# Reading a minibinder interface on 3-demethylubiquinone-9 3-methyltransferase

The target was a protein from Pseudomonadota annotated as 3-demethylubiquinone-9 3-methyltransferase, possibly a single domain of it.

Target sequence: MKLNPYLNFDGNSEEAFTFYAQVLGGKLELMRFADSPEANNFPEEIHRRVMHVSLTSGDMVLMASDTFPGEPYEGVKGCSICLQVGNVPEAERLFSELSAGGQVVMPLQQTFWATRFAVLTDKFGISWLINCEVDSQTG

The site combined a patch of beta strands with neighboring loops and helical segments. An 81-residue minibinder addressed it through its second and third helices.

Starting binder: SYYMRKYAAELRGMTPEEREYFELWVAYAEIIEPIIARLEKEYAAKGGNDARIEFLLEGYRHHAARLLSLLEQMAEKVRAR

All structures here were computed, and every verdict on binding rested on an assessment of those models, with nothing measured. Each mutant was made from the incumbent, the best design up to that point, and compared with it. Mutations always refer to the binder.

## The strand surface and the adjoining loop

H62Y changed a helix 3 histidine that rested against target Y6 and hydrogen-bonded to target N8. The mutation was predicted to be harmless but brought no advantage, so it was set aside. Tyrosine reproduced both interactions, which suggested that either ring, with its polar group, could fill this role.

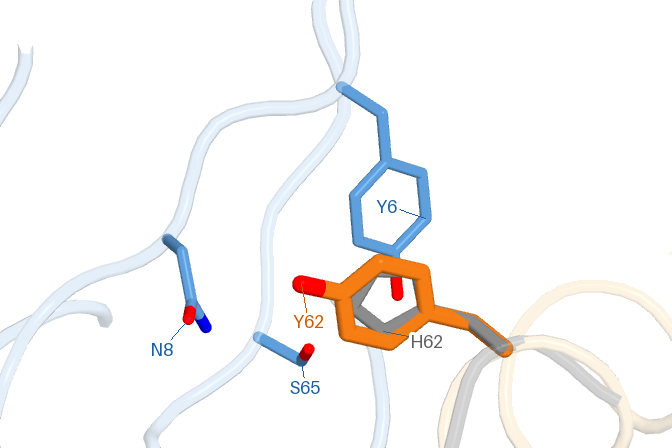
H62Y is shown with the old side chain in gray, the new one in orange and target residues Y6, N8 and S65 in blue. Dashes in these pictures mark polar contacts in a single prediction; the text follows the consensus of the predictions, so the two can differ.

Farther along helix 3, L67W enlarged a leucine that touched target F68. The prediction was neutral, and leucine stayed. Tryptophan kept the F68 contact and reached target E71, packing against it and forming a hydrogen bond. Meanwhile binder Y28 lost touch with target P43 and I46, so gains and losses may have cancelled.

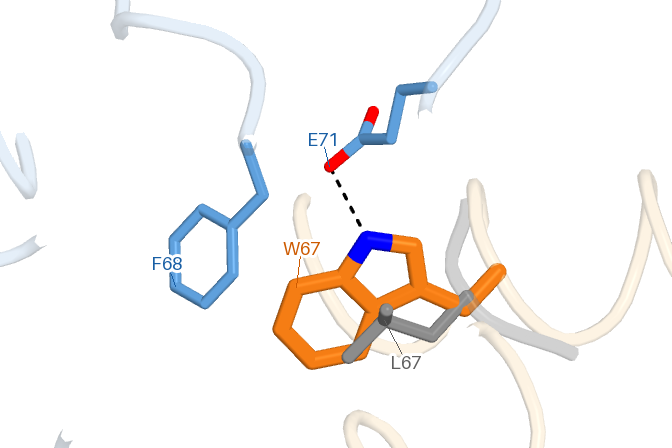
L67W is shown beside target F68 and E71.

E58Q removed the charge from a helix 3 glutamate that hydrogen-bonded to target H52 and lay against both H52 and M63. It too was predicted to be harmless, without displacing the incumbent. Glutamine made the same contacts, implying that they did not depend on a negative charge.

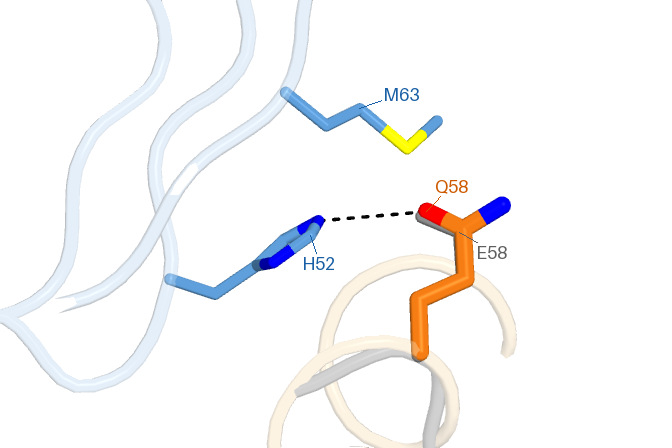
E58Q appears with target H52 and M63.

On helix 2, Y28Q replaced a tyrosine nestled against target P43, I46 and F68. Predicted binding was essentially unchanged, and the starting design remained the incumbent. Glutamine gave up P43 and I46 but held F68 and hydrogen-bonded to the backbone of target P69. The polar contact may have compensated for the lost hydrophobic packing.

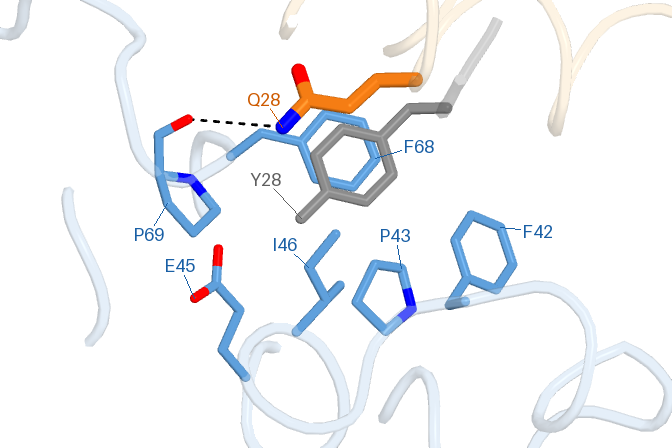
Y28Q is drawn among target F42, P43, E45, I46, F68 and P69.

F55W expanded a helix 3 phenylalanine that lay across target strand residues E29, L30, M31 and H52. This mutation was predicted to be helpful, and the mutant became the incumbent. Tryptophan retained those partners, extended to target V53 and hydrogen-bonded to target S54, although binder E58 lost its hydrogen bond to target H52. An indole offers a broader face than a phenyl ring as well as an NH donor, and both features plausibly suited this patch.

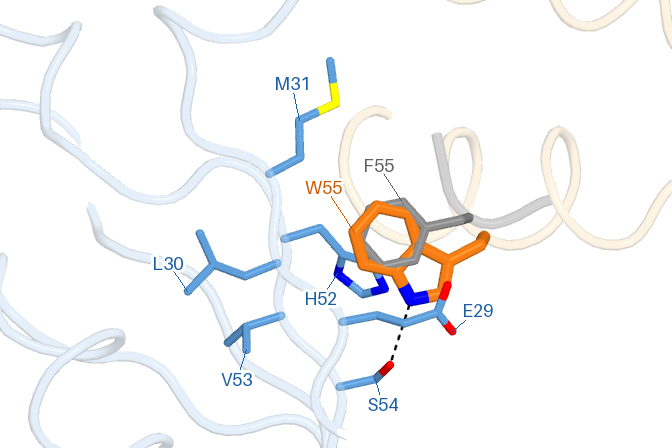
F55W is shown against target E29, L30, M31, H52, V53 and S54.

With W55 in place, E58T shortened the helix 3 glutamate, which now leaned only on target M63. The change was computed to be harmless and was not adopted. Threonine touched target H52 instead. Together with the glutamine mutant, this suggested that neither charge nor length mattered much at binder position 58.

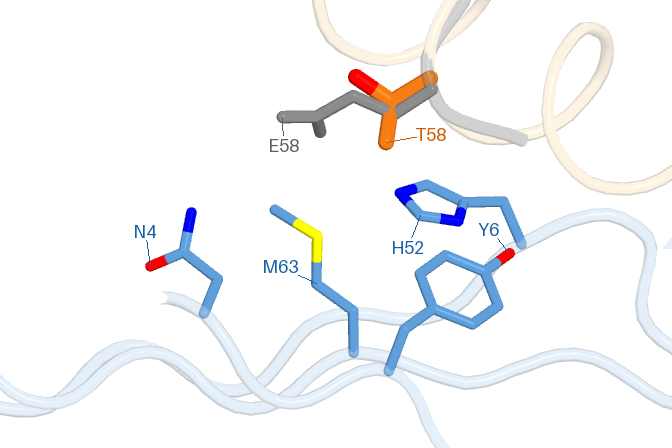
E58T appears with target N4, Y6, H52 and M63.

## Charged residues at the rim

R38E reversed the charge of a helix 2 arginine that formed a salt bridge with the target's E38. The reversal was predicted to make little difference, so arginine remained. The binder's new glutamate found no stable partner on the target. Salt bridges open to water often contribute little net stability, which may have been the case here.

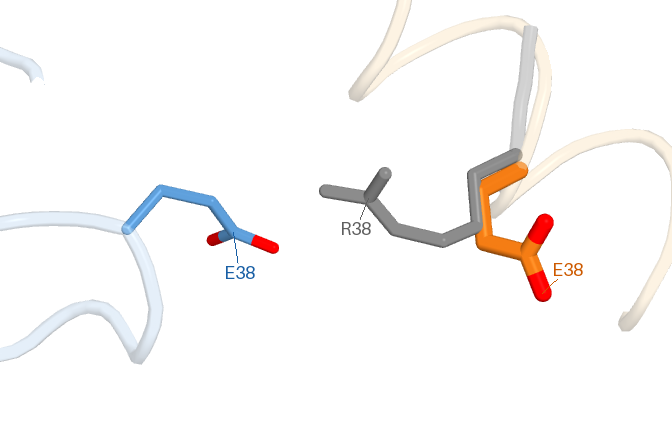
Binder mutation R38E is shown near the target's E38.

R66Y put an aromatic ring in place of a helix 3 arginine that paired with the charge of target E71. It was predicted to be harmful and was dropped. Tyrosine lay against E71 without the salt bridge. The cost could have come from fitting a rigid, bulky ring beside the target loop, although this mutant alone could not separate that effect from the loss of charge.

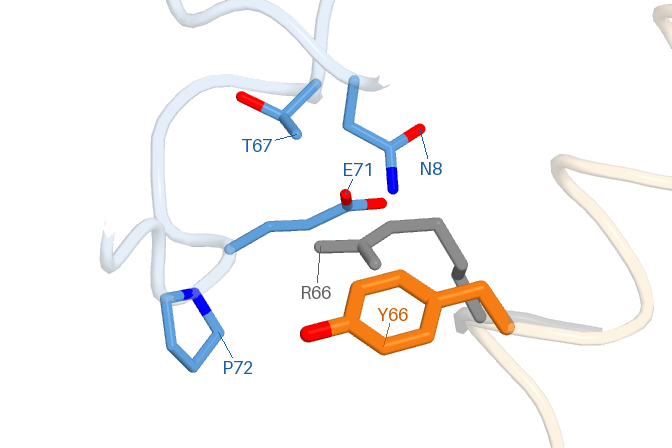
R66Y is drawn with target N8, T67, E71 and P72.

## Where helix 3 crosses the strands

G59D added a side chain at a helix 3 glycine that only grazed target Y6, M51 and H52. The predicted effect was severely harmful, and glycine was retained. Aspartate packed against H52 and hydrogen-bonded to it, but binder W55 came away from target E29 and L30. Glycine probably let the helix sit close to the strands, leaving little room for a charged group.

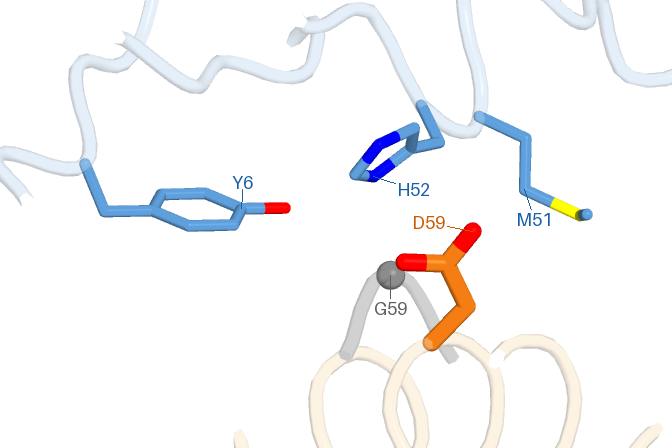
G59D is shown facing target Y6, M51 and H52.

W55Q exchanged the tryptophan that covered target E29, L30, M31, H52 and V53 and hydrogen-bonded to S54. This mutation was predicted to be very harmful, leaving the incumbent in place. Glutamine managed only a hydrogen bond to target E29. A flexible polar group evidently could not stand in for broad aromatic packing.

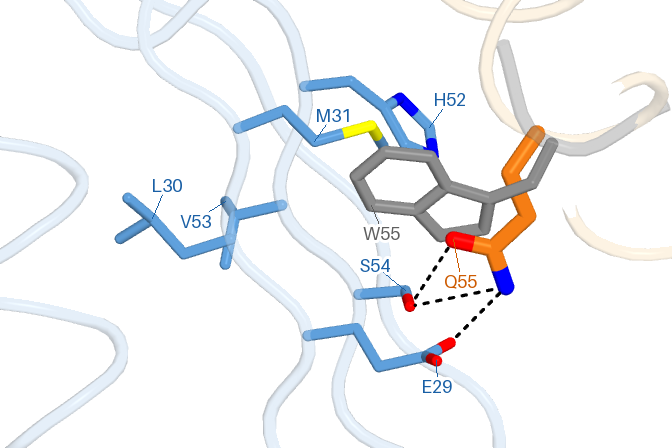
W55Q appears against target E29, L30, M31, H52, V53 and S54.

H63N trimmed a helix 3 histidine that contacted target F33, M51 and F68 and hydrogen-bonded to the M51 backbone. Predicted to be helpful, it joined F55W in a new incumbent. Asparagine preserved the backbone bond and the F68 contact. On helix 2, binder Y21 and W25 gained contacts with target P69, and binder L24 reached target P43, though some contacts elsewhere were lost. A smaller residue at position 63 may have let the binder settle more comfortably into the site.

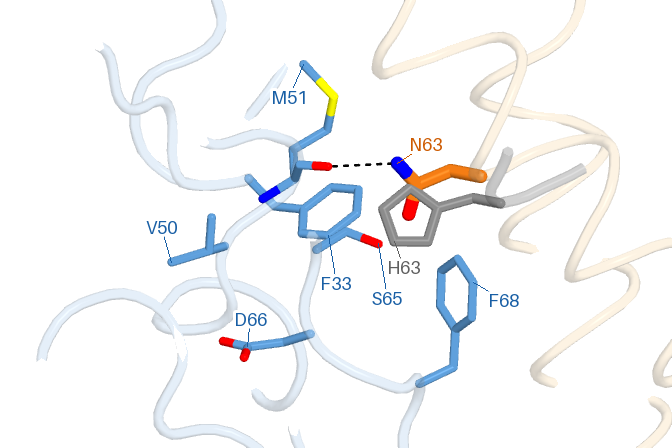
H63N is drawn among target F33, V50, M51, S65, D66 and F68.

In that background, W55Y altered the tryptophan that still lay over target E29, L30, M31 and H52 and bonded to S54. The swap was predicted to be harmful, so tryptophan stayed. Tyrosine touched E29, M31 and H52 and made hydrogen bonds of its own, including to the E29 backbone, but it missed L30 and S54. As with phenylalanine, a single ring seemed to match this surface less well than an indole.

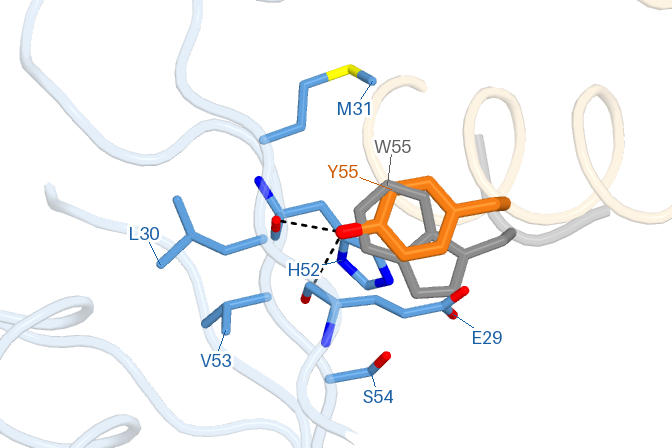
W55Y is shown with target E29, L30, M31, H52, V53 and S54.

## The flanking loops

R38D placed a short acidic residue where the helix 2 arginine had its salt bridge to the target's E38. The mutation came out as harmless in the prediction and was not carried forward. Like glutamate before it, aspartate made no lasting target contact, strengthening the inference that this salt bridge was dispensable.

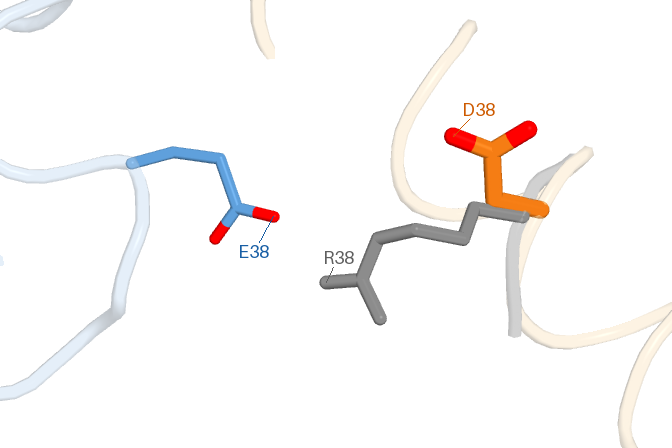
Binder mutation R38D appears near the target's E38.

L67F introduced a phenyl ring at the helix 3 leucine that sat against target F68. It was predicted to be harmful, and leucine was kept. Phenylalanine still touched F68, while binder R66 stopped packing against target N8. The contacts did not clearly explain the result, and size alone was a poor explanation because the larger tryptophan had been tolerated in the starting design.

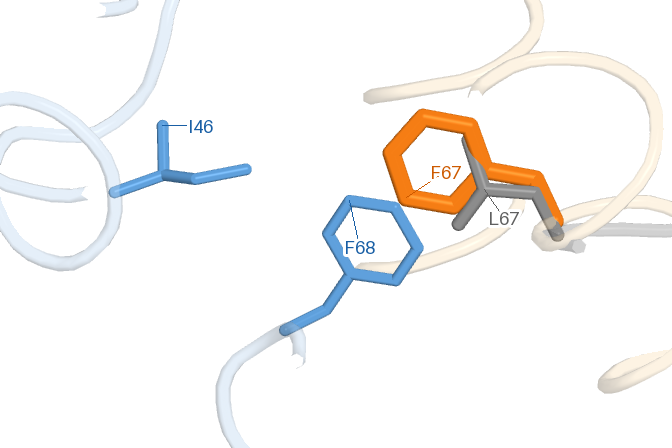
L67F is drawn beside target I46 and F68.

L24Q made a polar residue of the helix 2 leucine that had come to rest on target P43. The modelled effect on binding was negligible, and the incumbent stood. Glutamine merely brushed target E45 and P69, suggesting that the leucine's contact with P43 had contributed little.

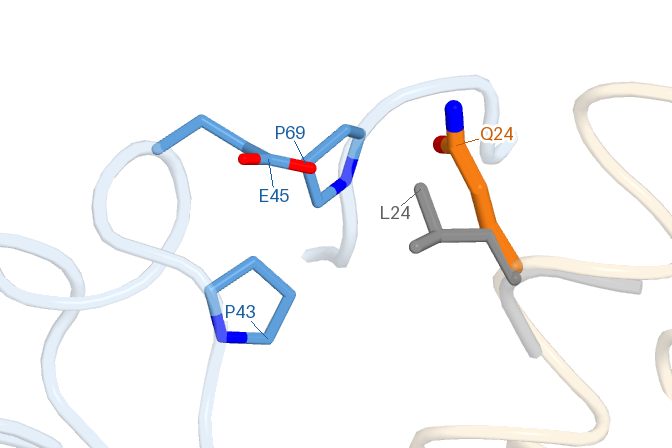
L24Q is shown near target P43, E45 and P69.

## Around target M51 and F68

N63S further shortened the helix 3 residue that bonded to the backbone of target M51 and touched target F68. Serine was predicted to be harmless, though no improvement, and asparagine remained. The new side chain made only glancing contact with target F33, M51 and F68. Small size therefore seemed to matter more here than the backbone hydrogen bond.

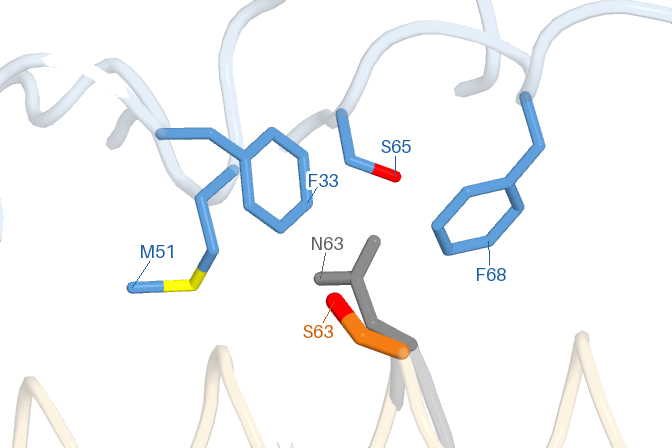
N63S appears among target F33, M51, S65 and F68.

N63F replaced the same asparagine, with its M51 bond and F68 contact, by a large hydrophobic residue. This mutation was predicted to be strongly harmful and was rejected. Phenylalanine contacted target F33, I46, M51 and F68 but lacked the backbone bond. Since serine had also given up that bond without penalty, crowding was the likelier cause. Touching more of the target need not mean fitting it better.

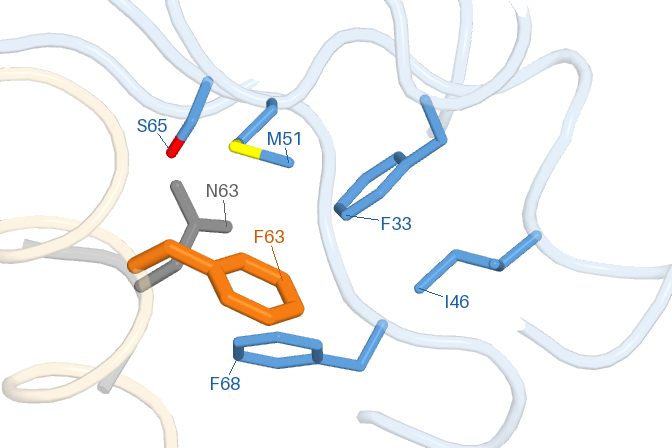
N63F is drawn with target F33, I46, M51, S65 and F68.

G59W installed the largest side chain at the helix 3 glycine that skimmed target Y6, M51 and H52. The computed effect was highly harmful, and glycine stayed. Tryptophan packed against target F33 and M51 and bonded to the M51 backbone, but binder W55 lost target E29 and L30, and binder L24 lost target P43. Aspartate had disturbed W55 in the same way, so two chemically different residues both pointed to a lack of space.

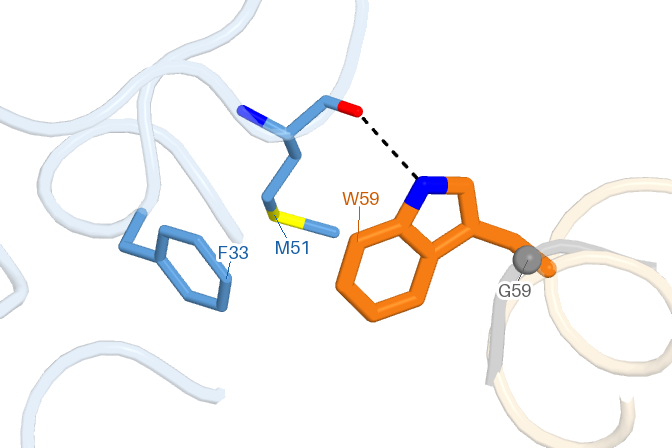
G59W is shown with target F33 and M51, with the old binder superimposed on the new pose.

R66T shortened the helix 3 arginine, which by then packed against and hydrogen-bonded to target N8 besides forming its salt bridge with target E71. The mutation was predicted to be harmless, and the incumbent was unchanged. Threonine traded those interactions for contact with target F68, while binder I32 gained target F68 and binder N63 gained target M51. This salt bridge thus appeared replaceable, making the ring's bulk or shape the more plausible problem in R66Y.

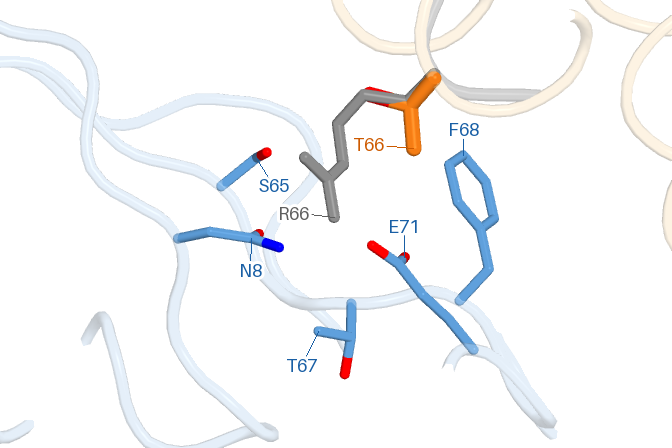
R66T appears with target N8, S65, T67, F68 and E71.

## The interface as a whole

The best design was F55W+H63N. It was predicted to bind far better than the starting design, and its interface was modelled with confidence.

Final binder: SYYMRKYAAELRGMTPEEREYFELWVAYAEIIEPIIARLEKEYAAKGGNDARIEWLLEGYRHNAARLLSLLEQMAEKVRAR

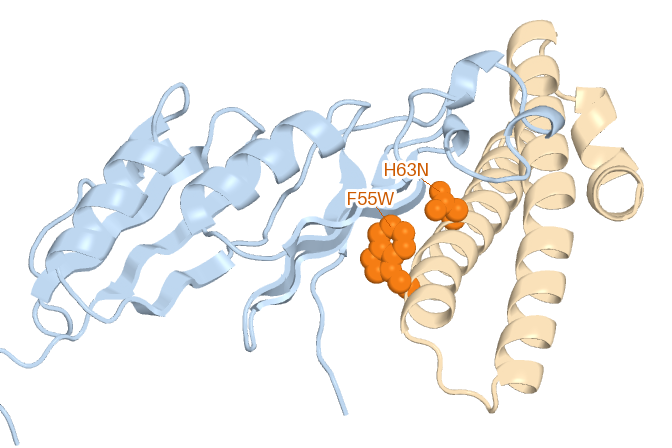
The final complex is shown with the target in pale blue, the binder in pale orange and the side chains changed by F55W+H63N as orange spheres.

The predictions favored a binder whose third helix lay close against the target's strands. At binder position 55 they favored tryptophan, spread over target E29, L30, M31 and H52 and hydrogen-bonded to S54. At position 59 they favored glycine, and at position 63 a small polar residue, asparagine or serine, facing target M51 and F68. Leucine at binder position 67 suited F68 as well. Helix 2 supplied further aromatic and aliphatic packing around target F42, P43 and the F68 to G70 loop, though much of that surface was never varied.

Binder positions 24, 28, 38, 58 and 62 tolerated the substitutions tried without gaining from them, and position 66 accepted either arginine or threonine. The predictions disfavored smaller rings at 55, tyrosine at 66 and phenylalanine at 67. They weighed most heavily against removing the aromatic face at 55 or filling the apparently tight spaces at 59 and 63, even when the added side chain made new contacts of its own.